The target was a restriction endonuclease from Halobacteria, or possibly one domain of it: MTSEEQVYVRTKRLFRADDWNLLASDPPRGTDVPRLEIKEPGGAQSLTKNKNAVINDLVYCKDGRLLLVECKDDSAKTSMDVEKLNRMIGNRDWRESLVTAMSGRSLFAREGAPSASAVRDGDALVPVLAYPGEPRSGLPRFVQITFARGESRVRVGDEVAPAVRERLRGISS

We started from this minibinder: MTLSELKRRFRRLRREYKELKRQLKEARRRAKASGNSEEARAEVRRILMQVMDVATDMNDTWDQILEIVEDNGLWPLFFAEQQ

Modelled complex:
């Protein structure tokens, strides 16, 4: 049995071993650990609350790319994360909210971070799902990290940029 | 470092983080009141860098805690302590 907490730890280990720079995280059970909150467009100016804010489990950067990572303890539970990440990446207003959140924490100055324009245009964003079992079919824009029998596997969707695909081919335990 | 030592370090960093966040909020208020003068903006940037340094240390410390929990099979104890 693999918990979401174990998926989180194992995923961090893979990216750390491949020298990705951690920009933000929402660690399991990590009360008061700083998180990158991405506010829902259109509602943020009238509210001080982040009722519909998006918080990714892990955010990494390297070579001008940004990985937005969601961890689950079951492949059957990934459908909402797929919808969440597709919305964040496919909607210009959500990309603007991401730029705003990153700017407010000076994340664009970090080594390997993409430019604000690259994030705004969507070209630097790579959605990642991590969970136990085997990779799902039908996710051409996603990177999938799966854990089975003490091993990790990485499936890079056909529509992921070639430079990212090459960078991620060696990431497995 | 032991798990107890890491937990103490995390609590210290959390206190430091909260204090720096209060200072950042105050610095932003002063900048707004000054019409975003260059001096006020520079002070906001300085404090923000300190916030980010502590946040990095907090994440690293919590990550080390979780790795010890994973490596030593302590997830049941960890979950019980978090209730």
């Amino acid at each position: 049995m693999t918990s979401e907490e174990q998926v989180y730890v194992r995923t961090k280990r893979l990216f750390r071993a491949d020298d990705w720079n951690l920009l933000a995280s929402d660690p399991p059970r990590g009360t008061d650990v700083p998180r990158l909150e991405i506010k829902e467009p259109g509602g943020a100016q009238s509210l001080t609350k982040n009722k519909n804010a998006v918080i990714n489990d892990l955010v990494y950067c390297k070579d001008g790319r940004l990985l937005l990572v969601e961890c689950k303890d079951d492949s059957a539970k990934t459908s909402m994360d797929v919808e969440k990440l597709n919305r964040m990446i496919g909607n210009r207003d959500w990309r603007e909210s991401l730029v705003t959140a990153m700017s407010g924490r000076s994340l664009f100055a970090r080594e390997g971070a993409p430019s604000a324009s690259a994030v705004r245009d969507g070209d630097a964003l790579v959605p990642v799902l991590a969970y136990p079992g085997e990779p799902r079919s039908g996710l051409p824009r996603f990177v999938q990290i799966t854990f089975a029998r003490g091993e990790s596997r990485v499936r890079v969707g056909d529509e992921v940029a070639p430079a990212v695909r090459e960078r991620l081919r060696g990431i497995s335990s | 470092m032991t798990l107890s030592e890491l937990k103490r370090r995390f609590r210290r960093l959390r206190r430091e983080y909260k204090e720096l966040k209060r200072q950042l909020k105050e610095a932003r208020r002063r900048a707004k009141a000054s019409g975003n003068s260059e001096e006020a903006r520079a002070e906001v940037r300085r404090i923000l860098m300190q916030v980010m340094d502590v946040a990095t240390d907090m994440n690293d410390t919590w990550d080390q805690i979780l790795e010890i929990v994973e490596d030593n099979g302590l997830w049941p104890l960890f979950f019980a302590e978090q209730q």

Let's look at the site. A target helix presented Glu5, Gln6, Tyr8 and Val9, followed by the basic Arg10, Lys12, Arg13 and Arg16. Nearby lay a strand carrying Leu23 and Ser25, a loop from Pro27 to Pro34, and a stretch from Gly104 to Arg110. The binder met this surface with three helices, chiefly its second.

All structures and binding effects here were predicted, and none was measured. Each variant was compared with the template, meaning the best design up to that point.

## Variant 1: D63N/E70Y

We begin with the binder's second helix. Asp63 formed a salt bridge with the target's Lys12, while Glu70 paired with Arg10, hydrogen-bonded to Gln6 and touched Val9. With both replaced, predicted binding was about unchanged, and the template stayed. Asn63 hydrogen-bonded to the target's Tyr8 and Ser25, and Tyr70 lay against Gln6, Val9, Arg10 and Arg13. These contacts may have offset the lost charge pairs.

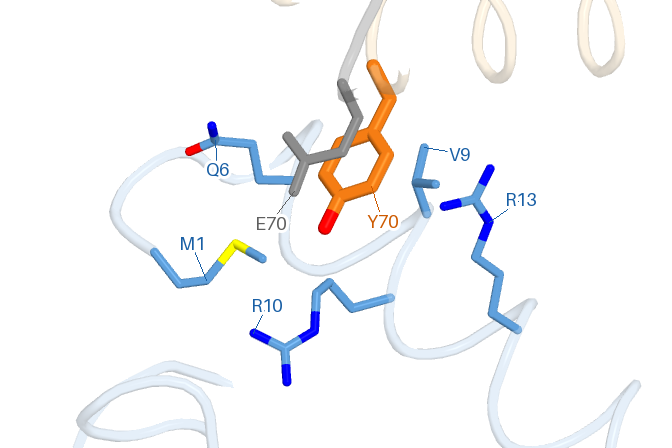
E70Y beside Gln6, Val9, Arg10 and Arg13, with the old side chain gray, the new one orange and target residues blue. Each close-up shows one of several predicted models, with close polar atoms joined by dashes; the text goes by what most predictions agree on, which may be fewer bonds.

## Variant 2: A55K

Ala55, also in the second helix, rested against the target's Pro34. Lysine made a far poorer predicted binder, with no reliable placement on the target. A long, charged side chain probably did not fit where a methyl group had.

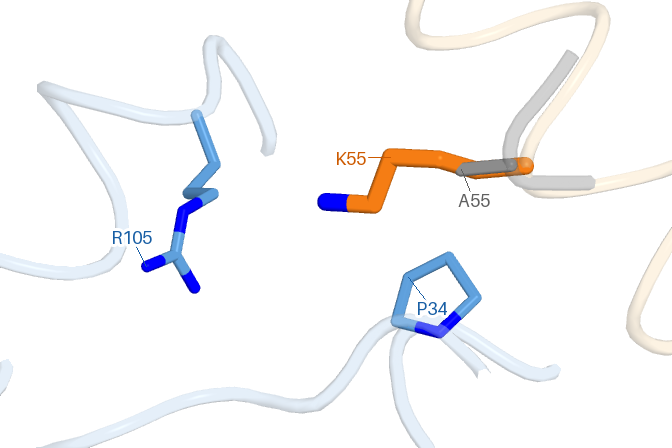
A55K with the target's Pro34 and Arg105.

## Variant 3: E70A

Here Glu70, the partner of the target's Gln6, Val9 and Arg10, was shortened to alanine. The result was a poorer predicted binder. Ala70 reached only Val9, and the binder's Trp75 lost touch with Gln6 and Val9, suggesting that glutamate helped seat its neighbours too.

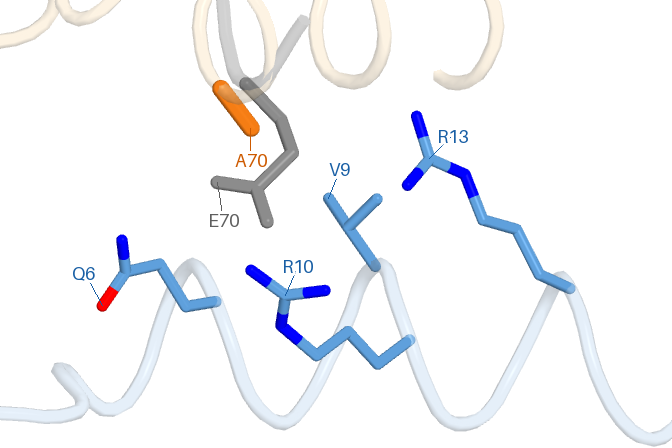
E70A with the target's Gln6, Val9, Arg10 and Arg13.

## Variant 4: L48I

Leu48, in the second helix, only grazed the target's Gly104 and Ser106. Isoleucine gave neither a better nor a poorer predicted binder, and was not kept. It made no lasting contact, so this peripheral position probably contributed little.

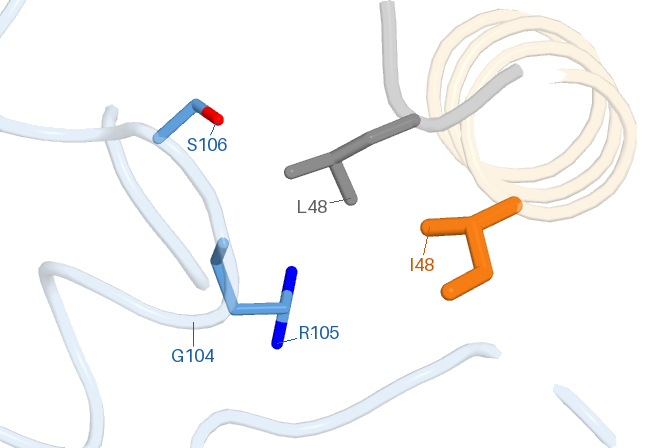
L48I near the target's Gly104, Arg105 and Ser106.

## Variant 5: W75Y

In the third helix, Trp75 covered the target's Glu5, Gln6 and Val9. The tyrosine variant was a poorer predicted binder and could not be placed with confidence. Perhaps the smaller ring could not span that patch.

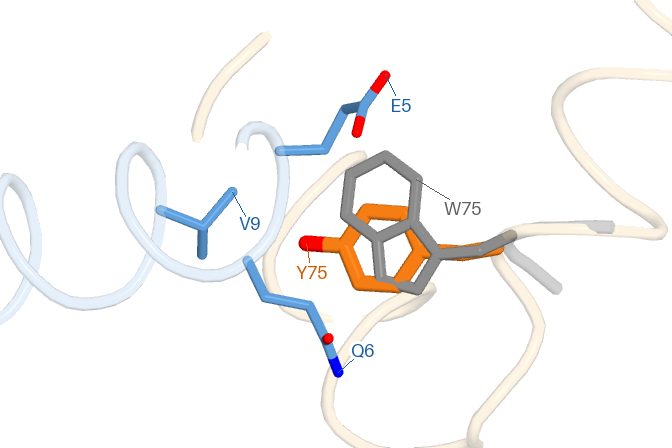
W75Y with the target's Glu5, Gln6 and Val9.

## Variant 6: F78Y/F79R

Further along that helix, both phenylalanines leaned on the target's Arg29, and Phe79 also on Glu5. Replacing them left predicted binding roughly level, so the template stood. Tyr78 hydrogen-bonded to the target's Pro28 backbone, and Arg79 paired with Glu5. However, the binder's Trp62 lost its own bond to Pro28 and its contact with Arg29, possibly cancelling the gains.

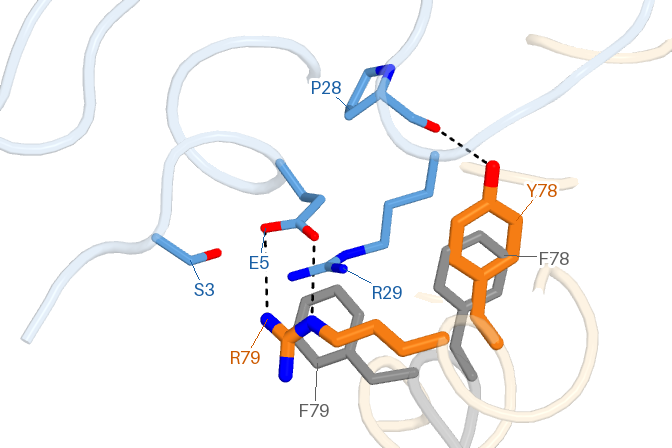
F78Y/F79R with the target's Glu5, Pro28 and Arg29.

## Variant 7: F79R

Now take Phe79 alone, lying against the target's Glu5 and Arg29. Arginine gave a better predicted binder, which became the template. Its salt bridge with Glu5 apparently outweighed sitting near the positive Arg29. Trp62 kept its contacts this time, hinting that Tyr78 had cost something in the previous variant.

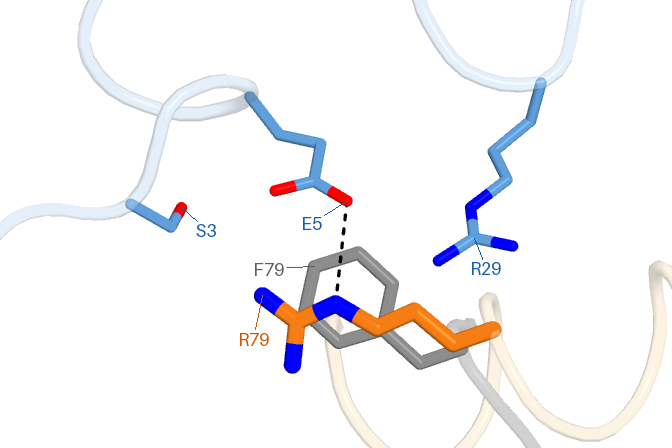
F79R with the target's Ser3, Glu5 and Arg29.

## Variant 8: M58Y

Back in the second helix, Met58 touched the target's Pro34. A poorer predicted binder came from putting tyrosine there. Tyr58 reached Val33 and hydrogen-bonded to the Thr31 backbone, but the binder's Phe10 and Trp62 both lost Val33. The rigid ring may have crowded them out.

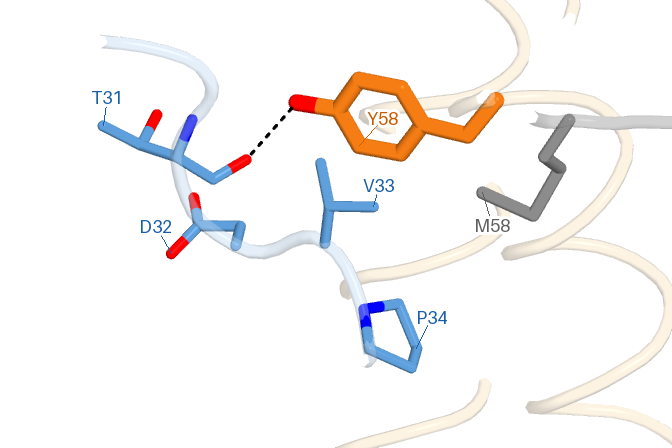
M58Y with the target's Thr31, Val33 and Pro34.

## Variant 9: K32R/E70Y

The binder's Lys32, in its first helix, had no persistent target contact, whereas Glu70 engaged Gln6, Val9 and Arg10. This pair yielded a much poorer predicted binder. Arg32 also stayed clear of the target, and Tyr70 touched Val9, Arg10 and Arg13 without glutamate's polar bonds. Suspicion fell on position 70, though this variant could not separate the two.

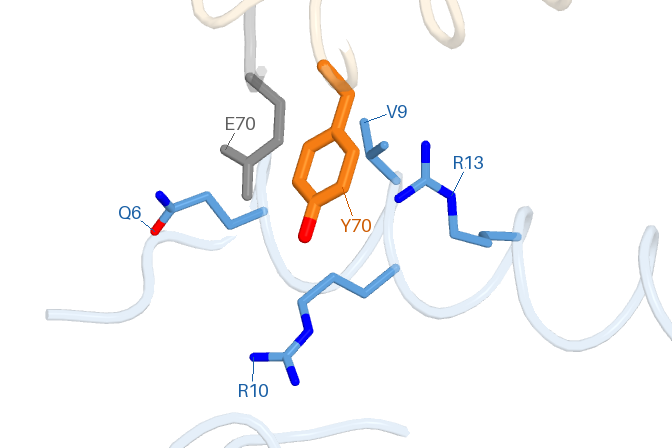
E70Y with the target's Gln6, Val9, Arg10 and Arg13.

## Variant 10: E67K

Glu67, in the second helix, touched the target's Arg13 and formed a salt bridge with Arg16. Reversing its charge produced a far poorer predicted binder. No dependable complex emerged, plausibly because those arginines repelled the lysine.

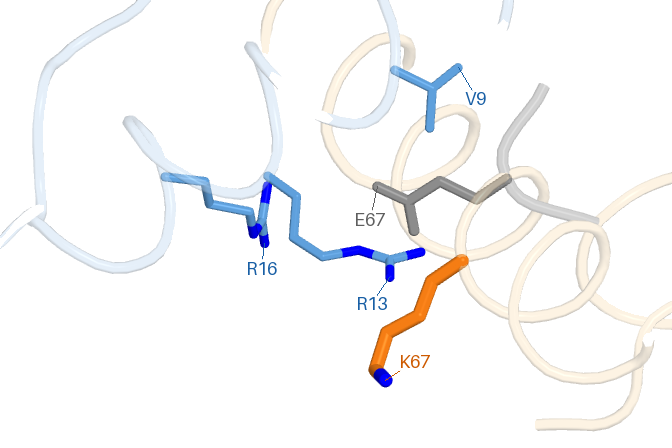
E67K with the target's Val9, Arg13 and Arg16.

## Variant 11: E70I

What about isoleucine in place of Glu70, facing the target's Gln6, Val9 and Arg10? It was a far poorer predicted binder, with an uncertain position on the target. A hydrocarbon side chain might suit Val9, but offers Gln6 and Arg10 no polar partner.

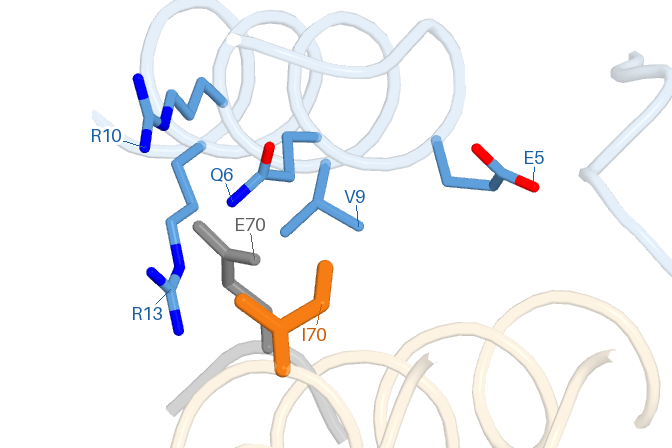
E70I, laid onto the earlier design's pose, with the target's Gln6, Val9 and Arg10.

## Variant 12: F10L

Over in the first helix, the binder's Phe10 lay on the target's Asp32 and Val33. Leucine made the design a poorer predicted binder. Leu10 held no steady contact, probably for lack of reach, and a new hydrogen bond from the binder's Arg79 to Ser3 did not compensate.

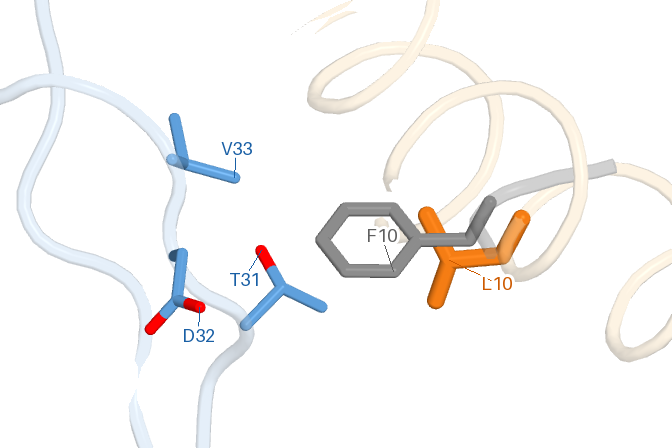
F10L with the target's Thr31, Asp32 and Val33.

## Variant 13: E70A

Alanine again replaced Glu70 opposite the target's Gln6, Val9 and Arg10, now with Arg79 in the template. This time the variant was a far poorer predicted binder and had no trustworthy pose. The missing polar bonds likely mattered, though the contacts did not explain the steeper drop.

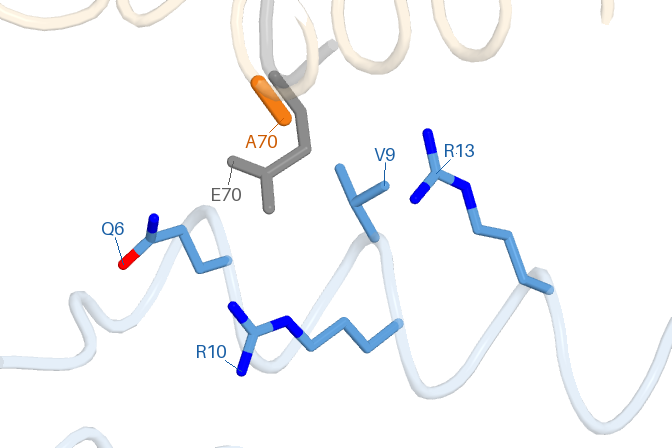
E70A with the target's Gln6, Val9, Arg10 and Arg13.

## Variant 14: E70Y

Next, tyrosine alone took over from Glu70 at the target's Gln6, Val9 and Arg10. It proved a much poorer predicted binder. Tyr70 touched only Gln6 and Val9, while the binder's Trp62, Leu66 and Phe78 lost contacts with Pro28 or Arg29. So K32R was not needed for such a drop. The first variant's tolerance of tyrosine may have depended on Asn63 or Phe79.

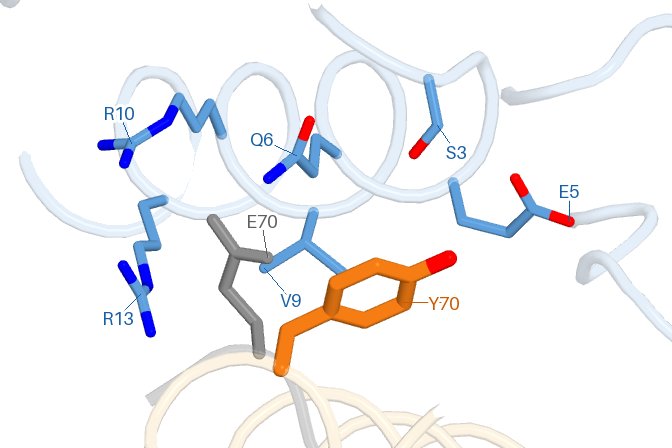
E70Y with the target's Gln6, Val9, Arg10 and Arg13.

## Variant 15: E70M/Q82E

Here Glu70, paired with the target's Arg10, changed together with Gln82, which touched Arg29 from the third helix. The outcome was a far poorer predicted binder that could not be positioned reliably. Losing the acid at 70 fitted the earlier pattern, but the effect of Q82E remained unknown.

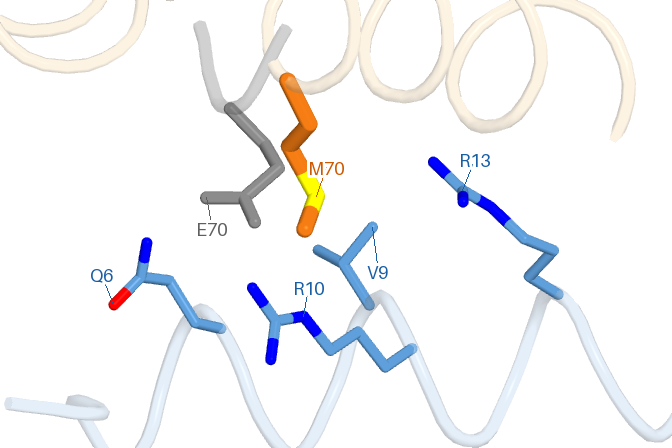
E70M with the target's Gln6, Val9, Arg10 and Arg13.

## Variant 16: N59L/R79H

In this template, Asn59 of the second helix only brushed the target's Leu22, Ser25, Val33 and Pro34, while Arg79 paired with Glu5. Changing both gave a poorer predicted binder. Leu59 settled against Val33, and His79 hydrogen-bonded to Glu5 without a salt bridge. Histidine is mostly uncharged, which may explain the loss, although neither substitution was tested alone.

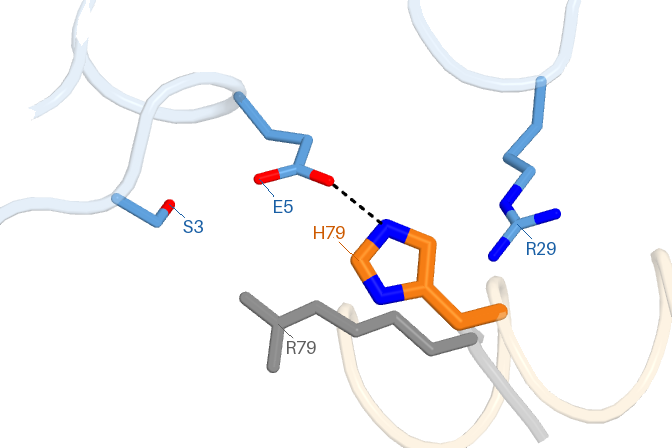
R79H with the target's Ser3, Glu5 and Arg29.

## Variant 17: T56F

Thr56, in the second helix, scarcely reached the target's Arg110. With phenylalanine, the design was a far better predicted binder and became the template. The ring packed against Leu23, Leu107 and Arg110, probably covering a hydrophobic patch that threonine had left unused.

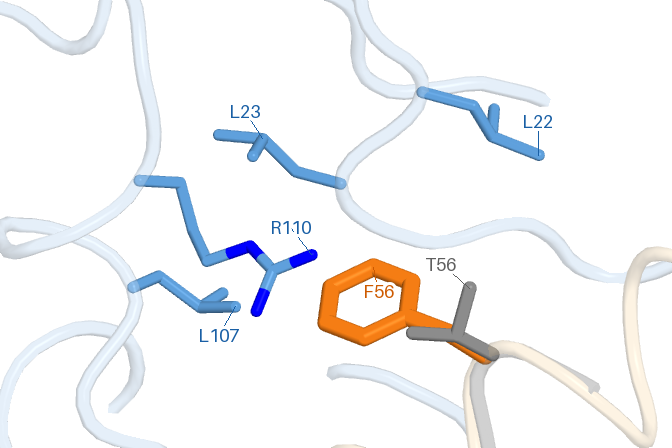
T56F with the target's Leu23, Leu107 and Arg110.

## Variant 18: N59I/F78Y

In the new template, Asn59 hydrogen-bonded to the target's Ser25 and touched Val33, and Phe78 leaned on Arg29. Together the substitutions made a better predicted binder, and both were kept. Ile59 retained Val33, while Tyr78 again took the Pro28 backbone bond as the binder's Trp62 lost it. Trp62 gained contact with Thr31, and the binder's Leu66 with Val9. This repacking may have helped, but neither substitution could be credited alone.

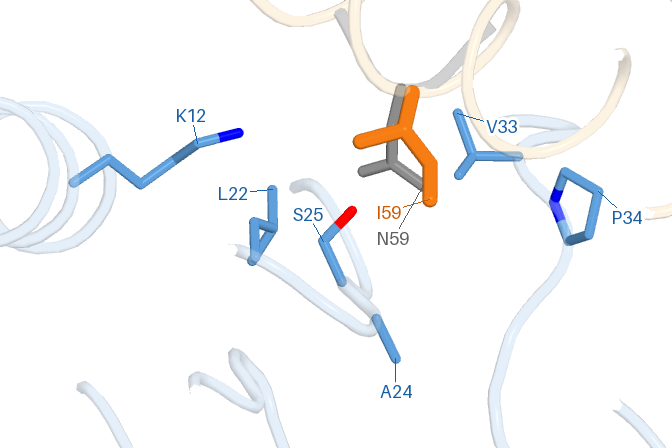
N59I with the target's Ser25, Val33 and Pro34.

## What this target wants

The best design carried T56F/N59I/F78Y/F79R and was a far better predicted binder than the start, with a confidently modelled interface: MTLSELKRRFRRLRREYKELKRQLKEARRRAKASGNSEEARAEVRRILMQVMDVAFDMIDTWDQILEIVEDNGLWPLYRAEQQ

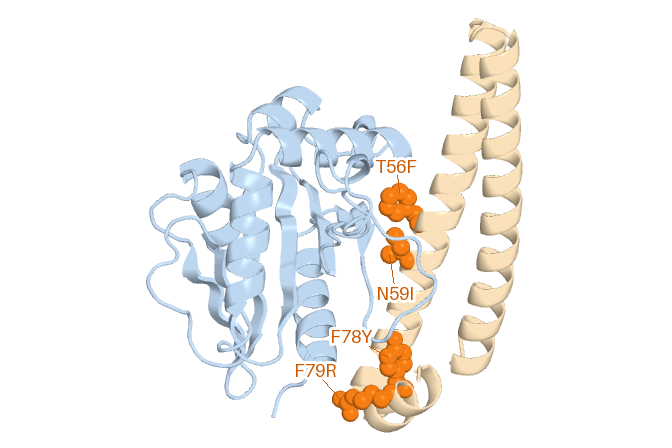
The final complex, with the target pale blue, the binder pale orange and side chains differing from the start as orange spheres.

So what did the predictions favor? First, acids facing the target's basic helix: Glu70 for Gln6 and Arg10, and Glu67 for Arg13 and Arg16. The binder's Asp63 and Asp71 also formed salt bridges there, though neither was changed alone. At position 79, opposite the target's Glu5, the preference ran to arginine.

Second, they favored large aromatic side chains on exposed hydrophobic patches: Phe56 on the target's Leu23 and Leu107, Trp75 on Val9, and Phe10 on Val33. The binder's Trp62 and Leu66 packed at the centre throughout the start and final designs but were never varied. Against the target's Pro34, small Ala55 and flexible Met58 were preferred to the replacements tried. Ile59 and Tyr78 were supported only as a pair, with Phe56 present.

Finally, the predictions argued against removing the acid at 70, placing a positive charge at 67, shrinking the rings at 10 and 75, or adding bulk beside the target's Pro34.